The target is a glutamine amidotransferase type-2 domain-containing protein from Christiangramia sp.

Target sequence: MTEKRQPMMKDAVNAQKEFPHYVDCTSKRSFIGDINEHALFADGFDSAIVGYDASSYCVVYNYDKCLKVLMERDDMSYPEAHEFMEFNVVGAYVGDFTPIFVHTL

Starting nanobody, numbered sequentially along the chain: QVQLQESGGGLVQAGGSLRLSCVASGRTSGLPTMVWFRQAPGKERKFVAAILGSMPMYAESVKGRFTISRDNAKNTVHLQMNSLKPEDTAVYYCHSYDKGLGLHYWGKGTQVTVSS

Here is the predicted structure of the unmutated complex.
């Protein structure tokens, strides 16, 4: 048994298969990509994914979490991030699978 | 009206690179979104990449190989295509949507052919 050198390499691979990132936002992206090969993802916004629309299969993002990404990653103020979303993102059209941005209550 | 003109297509070997450009002219103020679509012969037009303001989006099949960028001073969007595959062969179309008027604008397309 080579526990001292490689016990976790095999175990790490198996753990990834058994626990497919269900606590990690990338597992939402992977799941949605598997059910809709045409899913469109905003680059760098995986932490804001809520899920997908049951009829269109478009990705659904939490609007306020998108603001947090802009503020933290791009050093925007809240008013700047809000303006960015309102002018560039909300109501945009990028094809039949345009992502949906929702406010959650 | 807005006119969109694509350029930079051509024939390239697999593994090679091409850089597409889309120049917007006319009444281009308020067009924050620029999109690349492609259409292979006999197939539906498919999304490739978009830029929403400064926020890029990519089809999963091109992520990591293609890079979209924008030059606002020239009203130009670029698509840098690296590690090209025969499956990337298509006519590439530039698109923009004016949400204020509800109008869609399309370029005439540029052919990209990737030989194996």
């Amino acid at each position: 048994m080579t526990e001292k050198r490689q016990p976790m390499m095999k175990d790490a691979v198996n753990a990834q298969k058994e626990f497919p990132h269900y606590v990690d936002c990338t597992s939402k992206r992977s799941f949605i990509g598997d059910i809709n090969e045409h899913a469109l993802f905003a680059d760098g916004f995986d932490s804001a994914i809520v899920g997908y629309d049951a009829s269109s299969y478009c990705v659904v993002y939490n609007y306020d979490k998108c603001l947090k990404v802009l503020m933290e990653r791009d050093d925007m103020s809240y008013p700047e991030a809000h303006e960015f979303m309102e002018f560039n993102v909300v109501g945009a059209y990028v094809g039949d699978f345009t992502p949906i941005f929702v406010h959650t209550l | 009206q807005v006119q969109l003109q694509e350029s930079g297509g051509g024939l390239v070997q697999a593994g090679g690179s091409l850089r597409l450009s889309c120049v917007a002219s006319g009444r281009t103020s308020g067009l924050p979104t620029m999109v690349w679509f492609r259409q292979a012969p006999g197939k539906e037009r498919k999304f490739v990449a978009a830029i929403l303001g400064s926020m890029p989006m990519y089809a999963e099949s091109v992520k990591g190989r293609f890079t979209i960028s924008r030059d606002n001073a020239k009203n130009t969007v670029h698509l840098q295509m690296n590690s090209l595959k025969p499956e990337d062969t298509a006519v590439y179309y530039c698109h923009s949507y004016d949400k204020g008027l509800g109008l869609h604008y399309w370029g005439k397309g540029t052919q990209v052919t990737v030989s194996s």

All structures and outcomes here are computed predictions, and none has been measured in the lab.

## Trial 1: P32N

What does P32N do in the nanobody's CDR1? The design ranks about the same as the parent. Pro32 only grazes the target's helical residues Phe87 and Asn88, while Asn32 rests against Phe87 and hydrogen-bonds to its backbone. The new bond may only repay the cost of taking a polar group out of water. The parent stays.

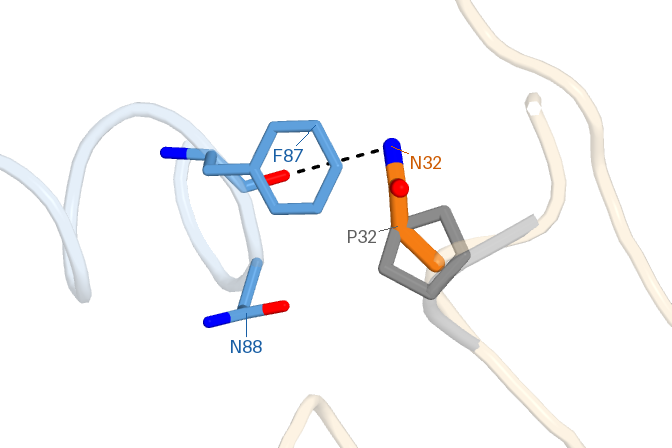
P32N beside target Phe87 and Asn88, with the old side chain in gray, the new one in orange and target residues in blue. These views use one predicted model apiece and draw its polar contacts as dashes; some don't hold up in repeat predictions, and the text doesn't count them.

## Trial 2: G53Y

How does G53Y fare in CDR2? Computed binding drops sharply. The binder's Gly53 lies just within reach of target Asn88, and with tyrosine there, the complex can no longer be placed reliably. A large ring may simply have nowhere to go, so Gly53 remains.

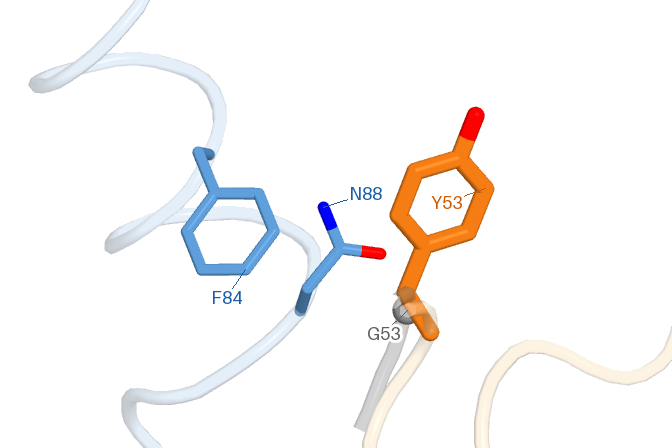
G53Y with target Phe84 and Asn88.

## Trial 3: M57K

Can lysine stand in for methionine with M57K? The variant ranks far worse and has no dependable binding geometry. In the parent, Met57 of CDR2 nestles among the target's loop residues Leu40, Phe41, Ala42, Val94 and Pro99. Lysine is similarly long and flexible, but burying its charge in such a nonpolar patch is probably costly.

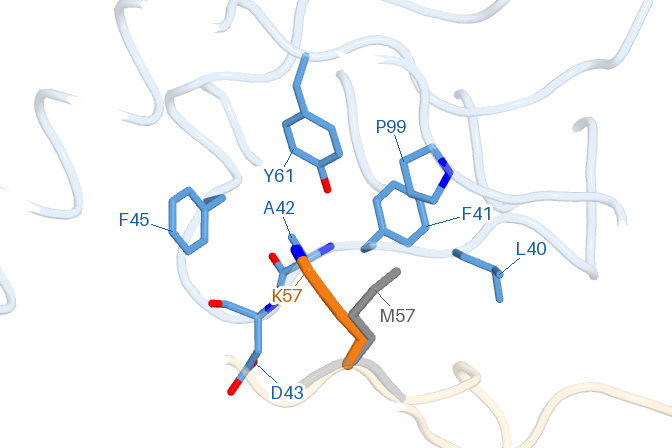
M57K laid onto the parent's pose, with target Leu40, Phe41, Ala42, Asp43, Phe45, Tyr61 and Pro99.

## Trial 4: G53A

What about G53A, which adds only a methyl group? This also ranks far worse, again leaving the binding mode uncertain. Gly53's faint contact with target Asn88 does not explain so large an effect. Since alanine and tyrosine fare alike, either no side chain fits here or CDR2 may need a backbone shape that only glycine adopts easily.

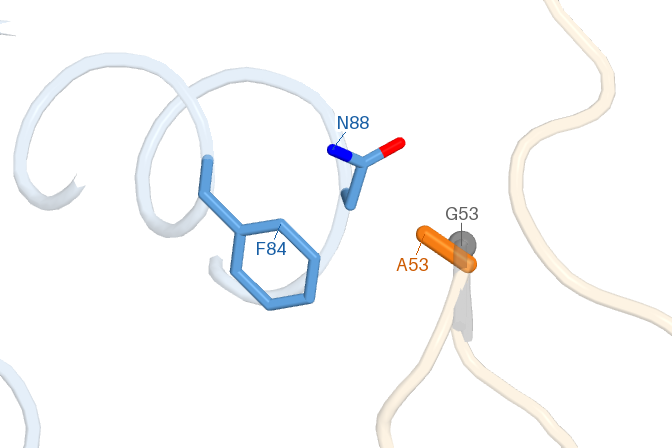
G53A with target Phe84 and Asn88.

## Trial 5: Y97W

What happens when Y97W enlarges an aromatic residue in CDR3? Predicted binding falls steeply. The binder's Tyr97 lies against Tyr93 in a target loop, as do its His95 and His104. With Trp97, no convincing complex emerges, perhaps because the double ring cannot fit among these neighbors.

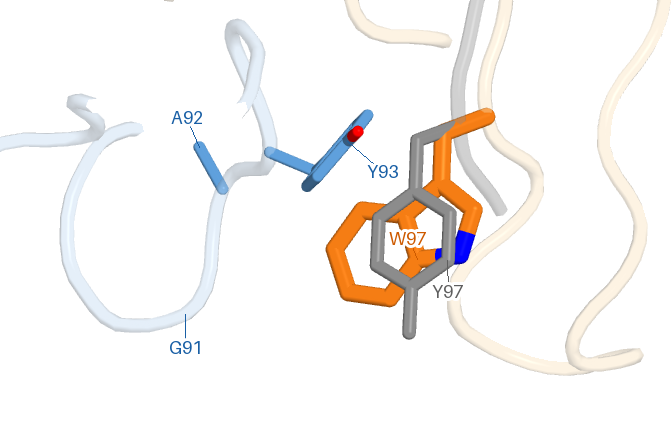
Y97W with target Gly91, Ala92 and Tyr93.

## Trial 6: V35I

How does the interface respond to V35I in CDR1? The design ranks far below the parent. Ile35 touches target Val94 just as Val35 does, but other contacts go: the binder's Met57 leaves Leu40 and Phe41, and its Glu60 loses a salt bridge to Arg29. One extra carbon may be enough to shift a tightly fitted surface. Val35 stays.

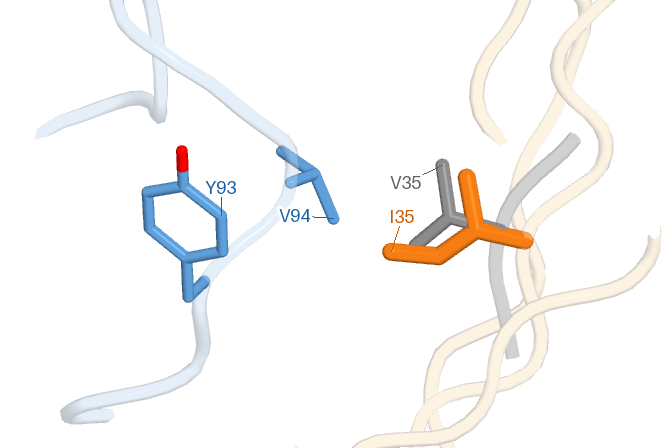
V35I with target Tyr93 and Val94.

## Trial 7: S54T+M55I

What comes of S54T+M55I, which puts two branched side chains into CDR2? Computed binding goes up, and this design becomes the parent. Thr54 leans on target Phe84, which serine hardly reached. Ile55 keeps methionine's contacts with Ala42, Phe45 and Phe84 but lets go of Val89.

Elsewhere, the binder's Pro32 settles against Phe87 and its Lys99 gains a hydrogen bond to that residue's backbone, while the Glu60 salt bridge to target Arg29 disappears. A snugger nonpolar fit around Phe84 is a plausible cause of the gain, though neither mutation can be credited alone.

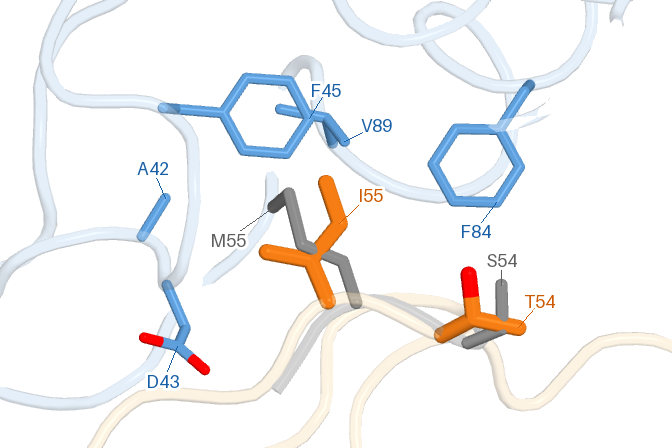
S54T+M55I with target Ala42, Asp43, Phe45, Phe84 and Val89.

## Trial 8: P32E

What does a negative charge do in CDR1, with P32E? The variant ranks worse. Pro32 now contacts target Phe87 and Asn88, whereas Glu32 reaches only Phe87. The binder also loses the contacts of Leu52 with Val94 and Thr54 with Phe84, along with Lys99's bond to the Phe87 backbone. Unlike asparagine, charged glutamate cannot donate a hydrogen bond to a backbone carbonyl, which may make it a poorer fit at this helix. Pro32 is kept.

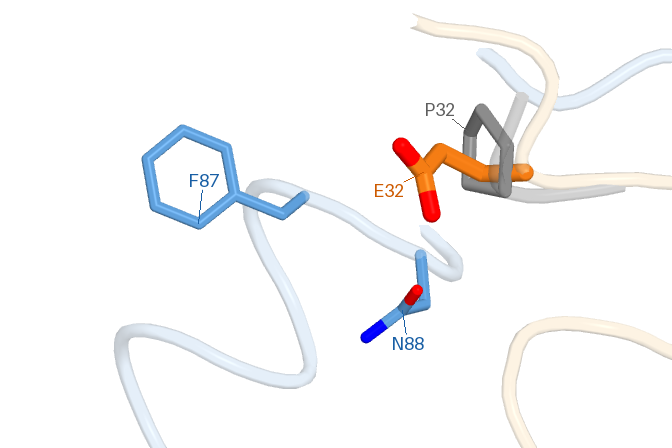
P32E with target Phe87 and Asn88.

## Trial 9: V35W

How does V35W compare with the parent? It ranks far worse. The compact contact between the binder's Val35 and target Val94 gives way to a complex that cannot be modelled with any certainty. Together with the isoleucine result, this suggests there is little room for anything larger than valine.

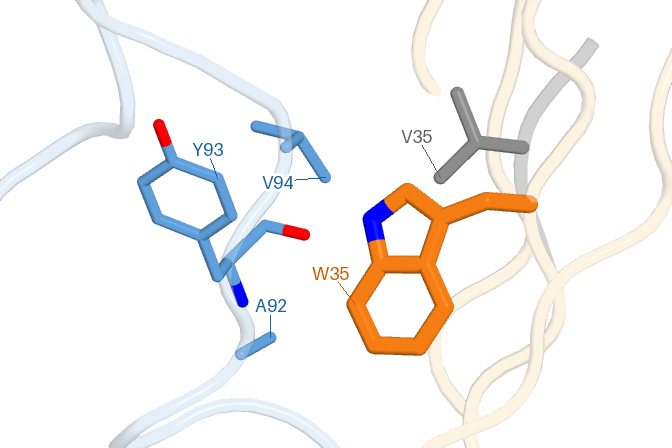
V35W with target Ala92, Tyr93 and Val94.

## Trial 10: Y97I

What follows when Y97I removes a ring from CDR3? Computed binding goes down by a large margin. Tyr97 meets target Tyr93, but Ile97 finds no lasting partner. The binder's Ala50 and Leu52 come away from Val94, and Lys99 loses its bond to the Phe87 backbone. A new hydrogen bond from binder Thr33 to the backbone of Asn88 does not compensate. Being hydrophobic seems insufficient here, and a flat ring's shape and reach probably matter.

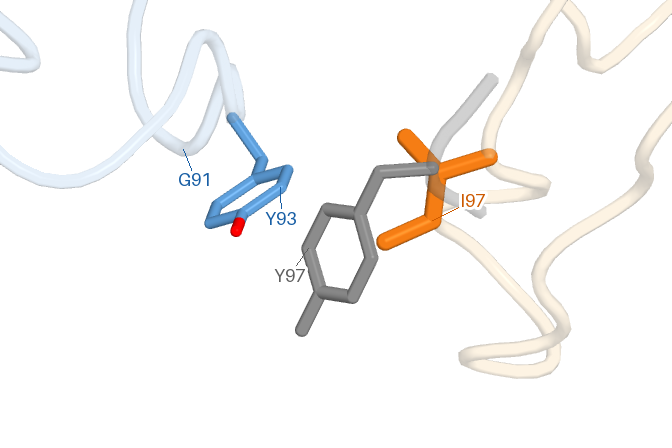
Y97I with target Gly91 and Tyr93.

## Trial 11: T54I

What is the effect of T54I in CDR2? The design ranks better and takes over as the parent. Ile54 retains threonine's contact with target Phe84 and extends to Asp74, on a neighboring helix. Replacing the hydroxyl with an ethyl group keeps the branched shape while probably burying more nonpolar surface.

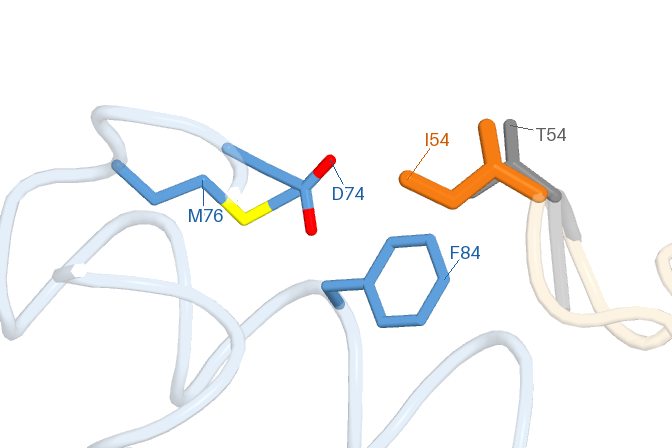
T54I with target Asp74, Met76 and Phe84.

## Trial 12: Y97F

Does it matter if Y97F takes away the tyrosine's hydroxyl? Predicted binding is essentially unchanged. Phe97 sits against target Tyr93 as Tyr97 does, so the hydroxyl appears dispensable. Alongside the tryptophan and isoleucine results, this points to a preference for a single six-membered aromatic ring. With nothing gained, the parent keeps Tyr97.

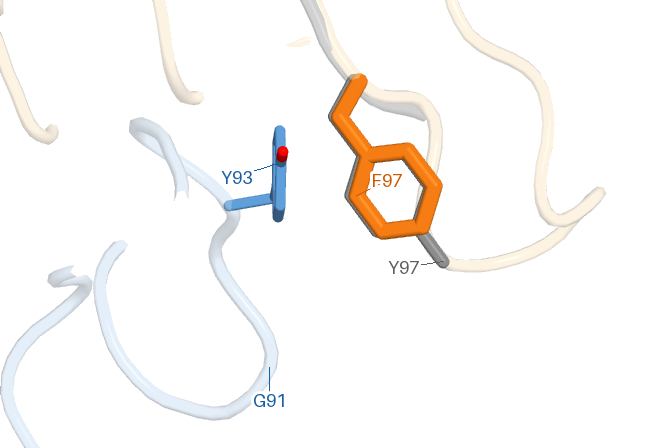
Y97F with target Gly91 and Tyr93.

## Trial 13: H104W

How does a larger ring do elsewhere in CDR3, with H104W? Computed binding goes down. Trp104 still touches target Tyr93, but the binder's His95 no longer does, and Lys99 loses its hydrogen bond to the backbone of target Phe87. The bulkier ring likely disturbs the group of side chains that share Tyr93, so His104 remains.

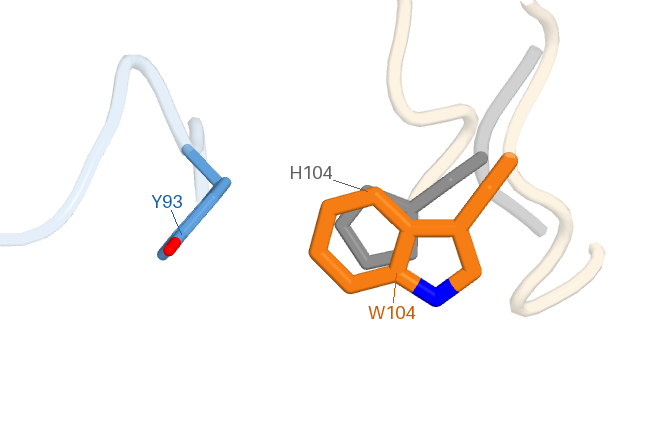
H104W with target Tyr93.

## Trial 14: P56T

What changes when P56T replaces the proline in CDR2? The variant ranks better and is the new parent. Pro56 lies against the target's loop residue Asp43 and forms a backbone-to-backbone hydrogen bond with it. Thr56 preserves that bond and adds another to Asp43, and the binder's Tyr58 moves into contact with the same residue. Binder Leu52 gives up target Val89 and Ala92, but the trade is favorable, probably because threonine can donate a hydrogen bond to the aspartate and proline cannot.

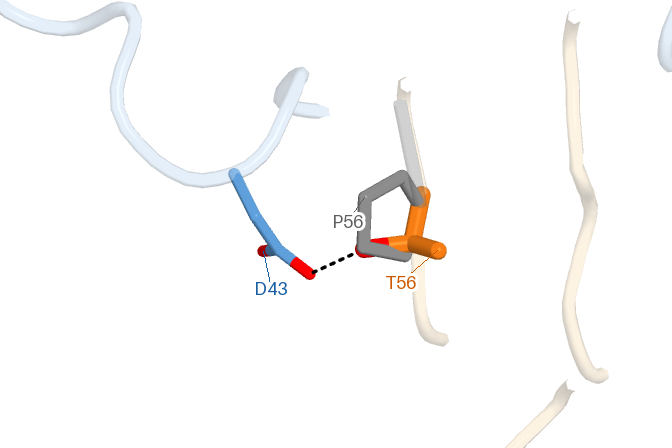
P56T with target Asp43.

## Trial 15: I54F

What does I54F do beside the target's helices? The ranking holds about level. Phe54 keeps isoleucine's contacts with target Asp74 and Phe84 and also reaches Leu70 and Met76. Meanwhile, the binder's framework residue Lys63 loses its salt bridge to Asp43. These changes may cancel out, a reminder that touching more of the target need not improve a design. Ile54 stays.

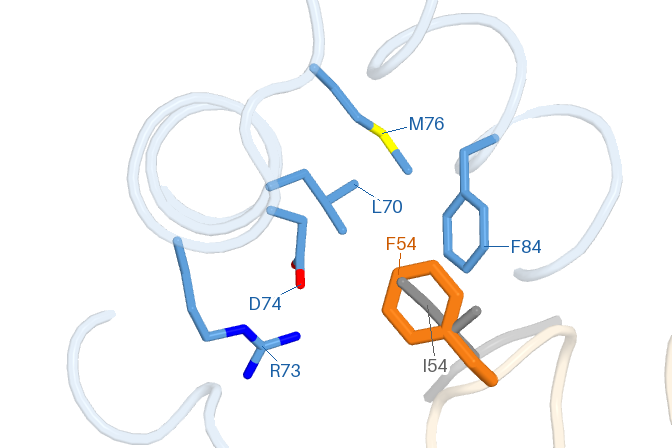
I54F with target Leu70, Arg73, Asp74, Met76 and Phe84.

## Trial 16: Y58N

How does Y58N, a smaller polar residue in CDR2, compare? Computed binding shows no real change. The binder's Tyr58 rests against target Asp43, whereas Asn58 hydrogen-bonds to it, and the salt bridge from binder Lys63 to Asp43 is lost. The aspartate may just be exchanging one partner for another. The parent keeps Tyr58.

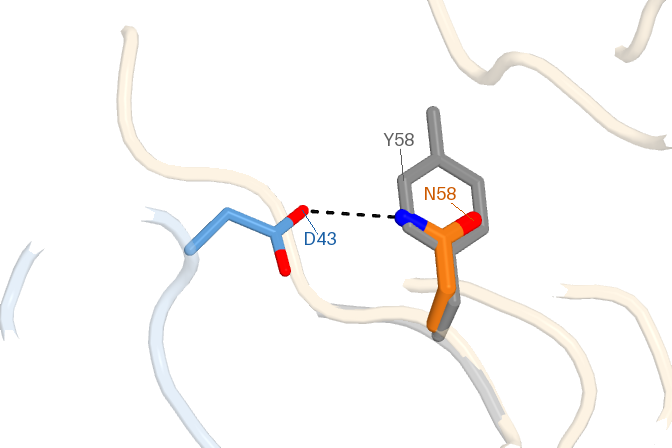
Y58N with target Asp43.

## What the predictions favor

The best design is the one from trial 14, carrying S54I+M55I+P56T. It ranks far better than the starting nanobody, and its interface is modelled with confidence.

Final sequence: QVQLQESGGGLVQAGGSLRLSCVASGRTSGLPTMVWFRQAPGKERKFVAAILGIITMYAESVKGRFTISRDNAKNTVHLQMNSLKPEDTAVYYCHSYDKGLGLHYWGKGTQVTVSS

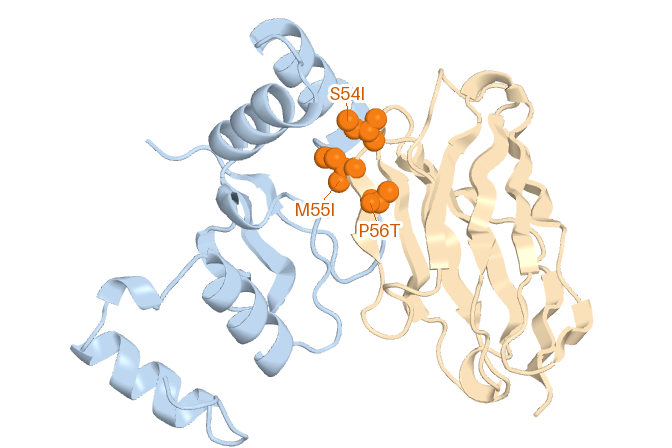
The whole final complex, with the target in pale blue, the binder in pale orange and the side chains that differ from the start as orange spheres.

The predictions favor a nonpolar CDR2 surface against this target. Binder position 54 suits isoleucine beside target Asp74 and Phe84, with phenylalanine doing about as well. Ile55 covers Ala42, Phe45 and Phe84, and Met57 lies against Phe41, Ala42 and Pro99. Between them, position 56 favors threonine, which hydrogen-bonds to target Asp43. The binder's Tyr58 and Lys63 also engage that aspartate.

The target loop from Val90 to Gly95 appears to want a close fit. Its Val94 is met by the binder's Val35, Phe47, Ala50 and Leu52, and its Tyr93 by His95, His104 and either tyrosine or phenylalanine at position 97. Binder Lys99 adds hydrogen bonds to the backbone of target Glu86, Phe87 and Val90, although it was never varied.

The changes to avoid in the binder are a side chain at Gly53, extra bulk at Val35, tryptophan at 97 or 104, and loss of the ring at 97. Charge is also disfavored where it was tried, as lysine at 57 and glutamate at 32.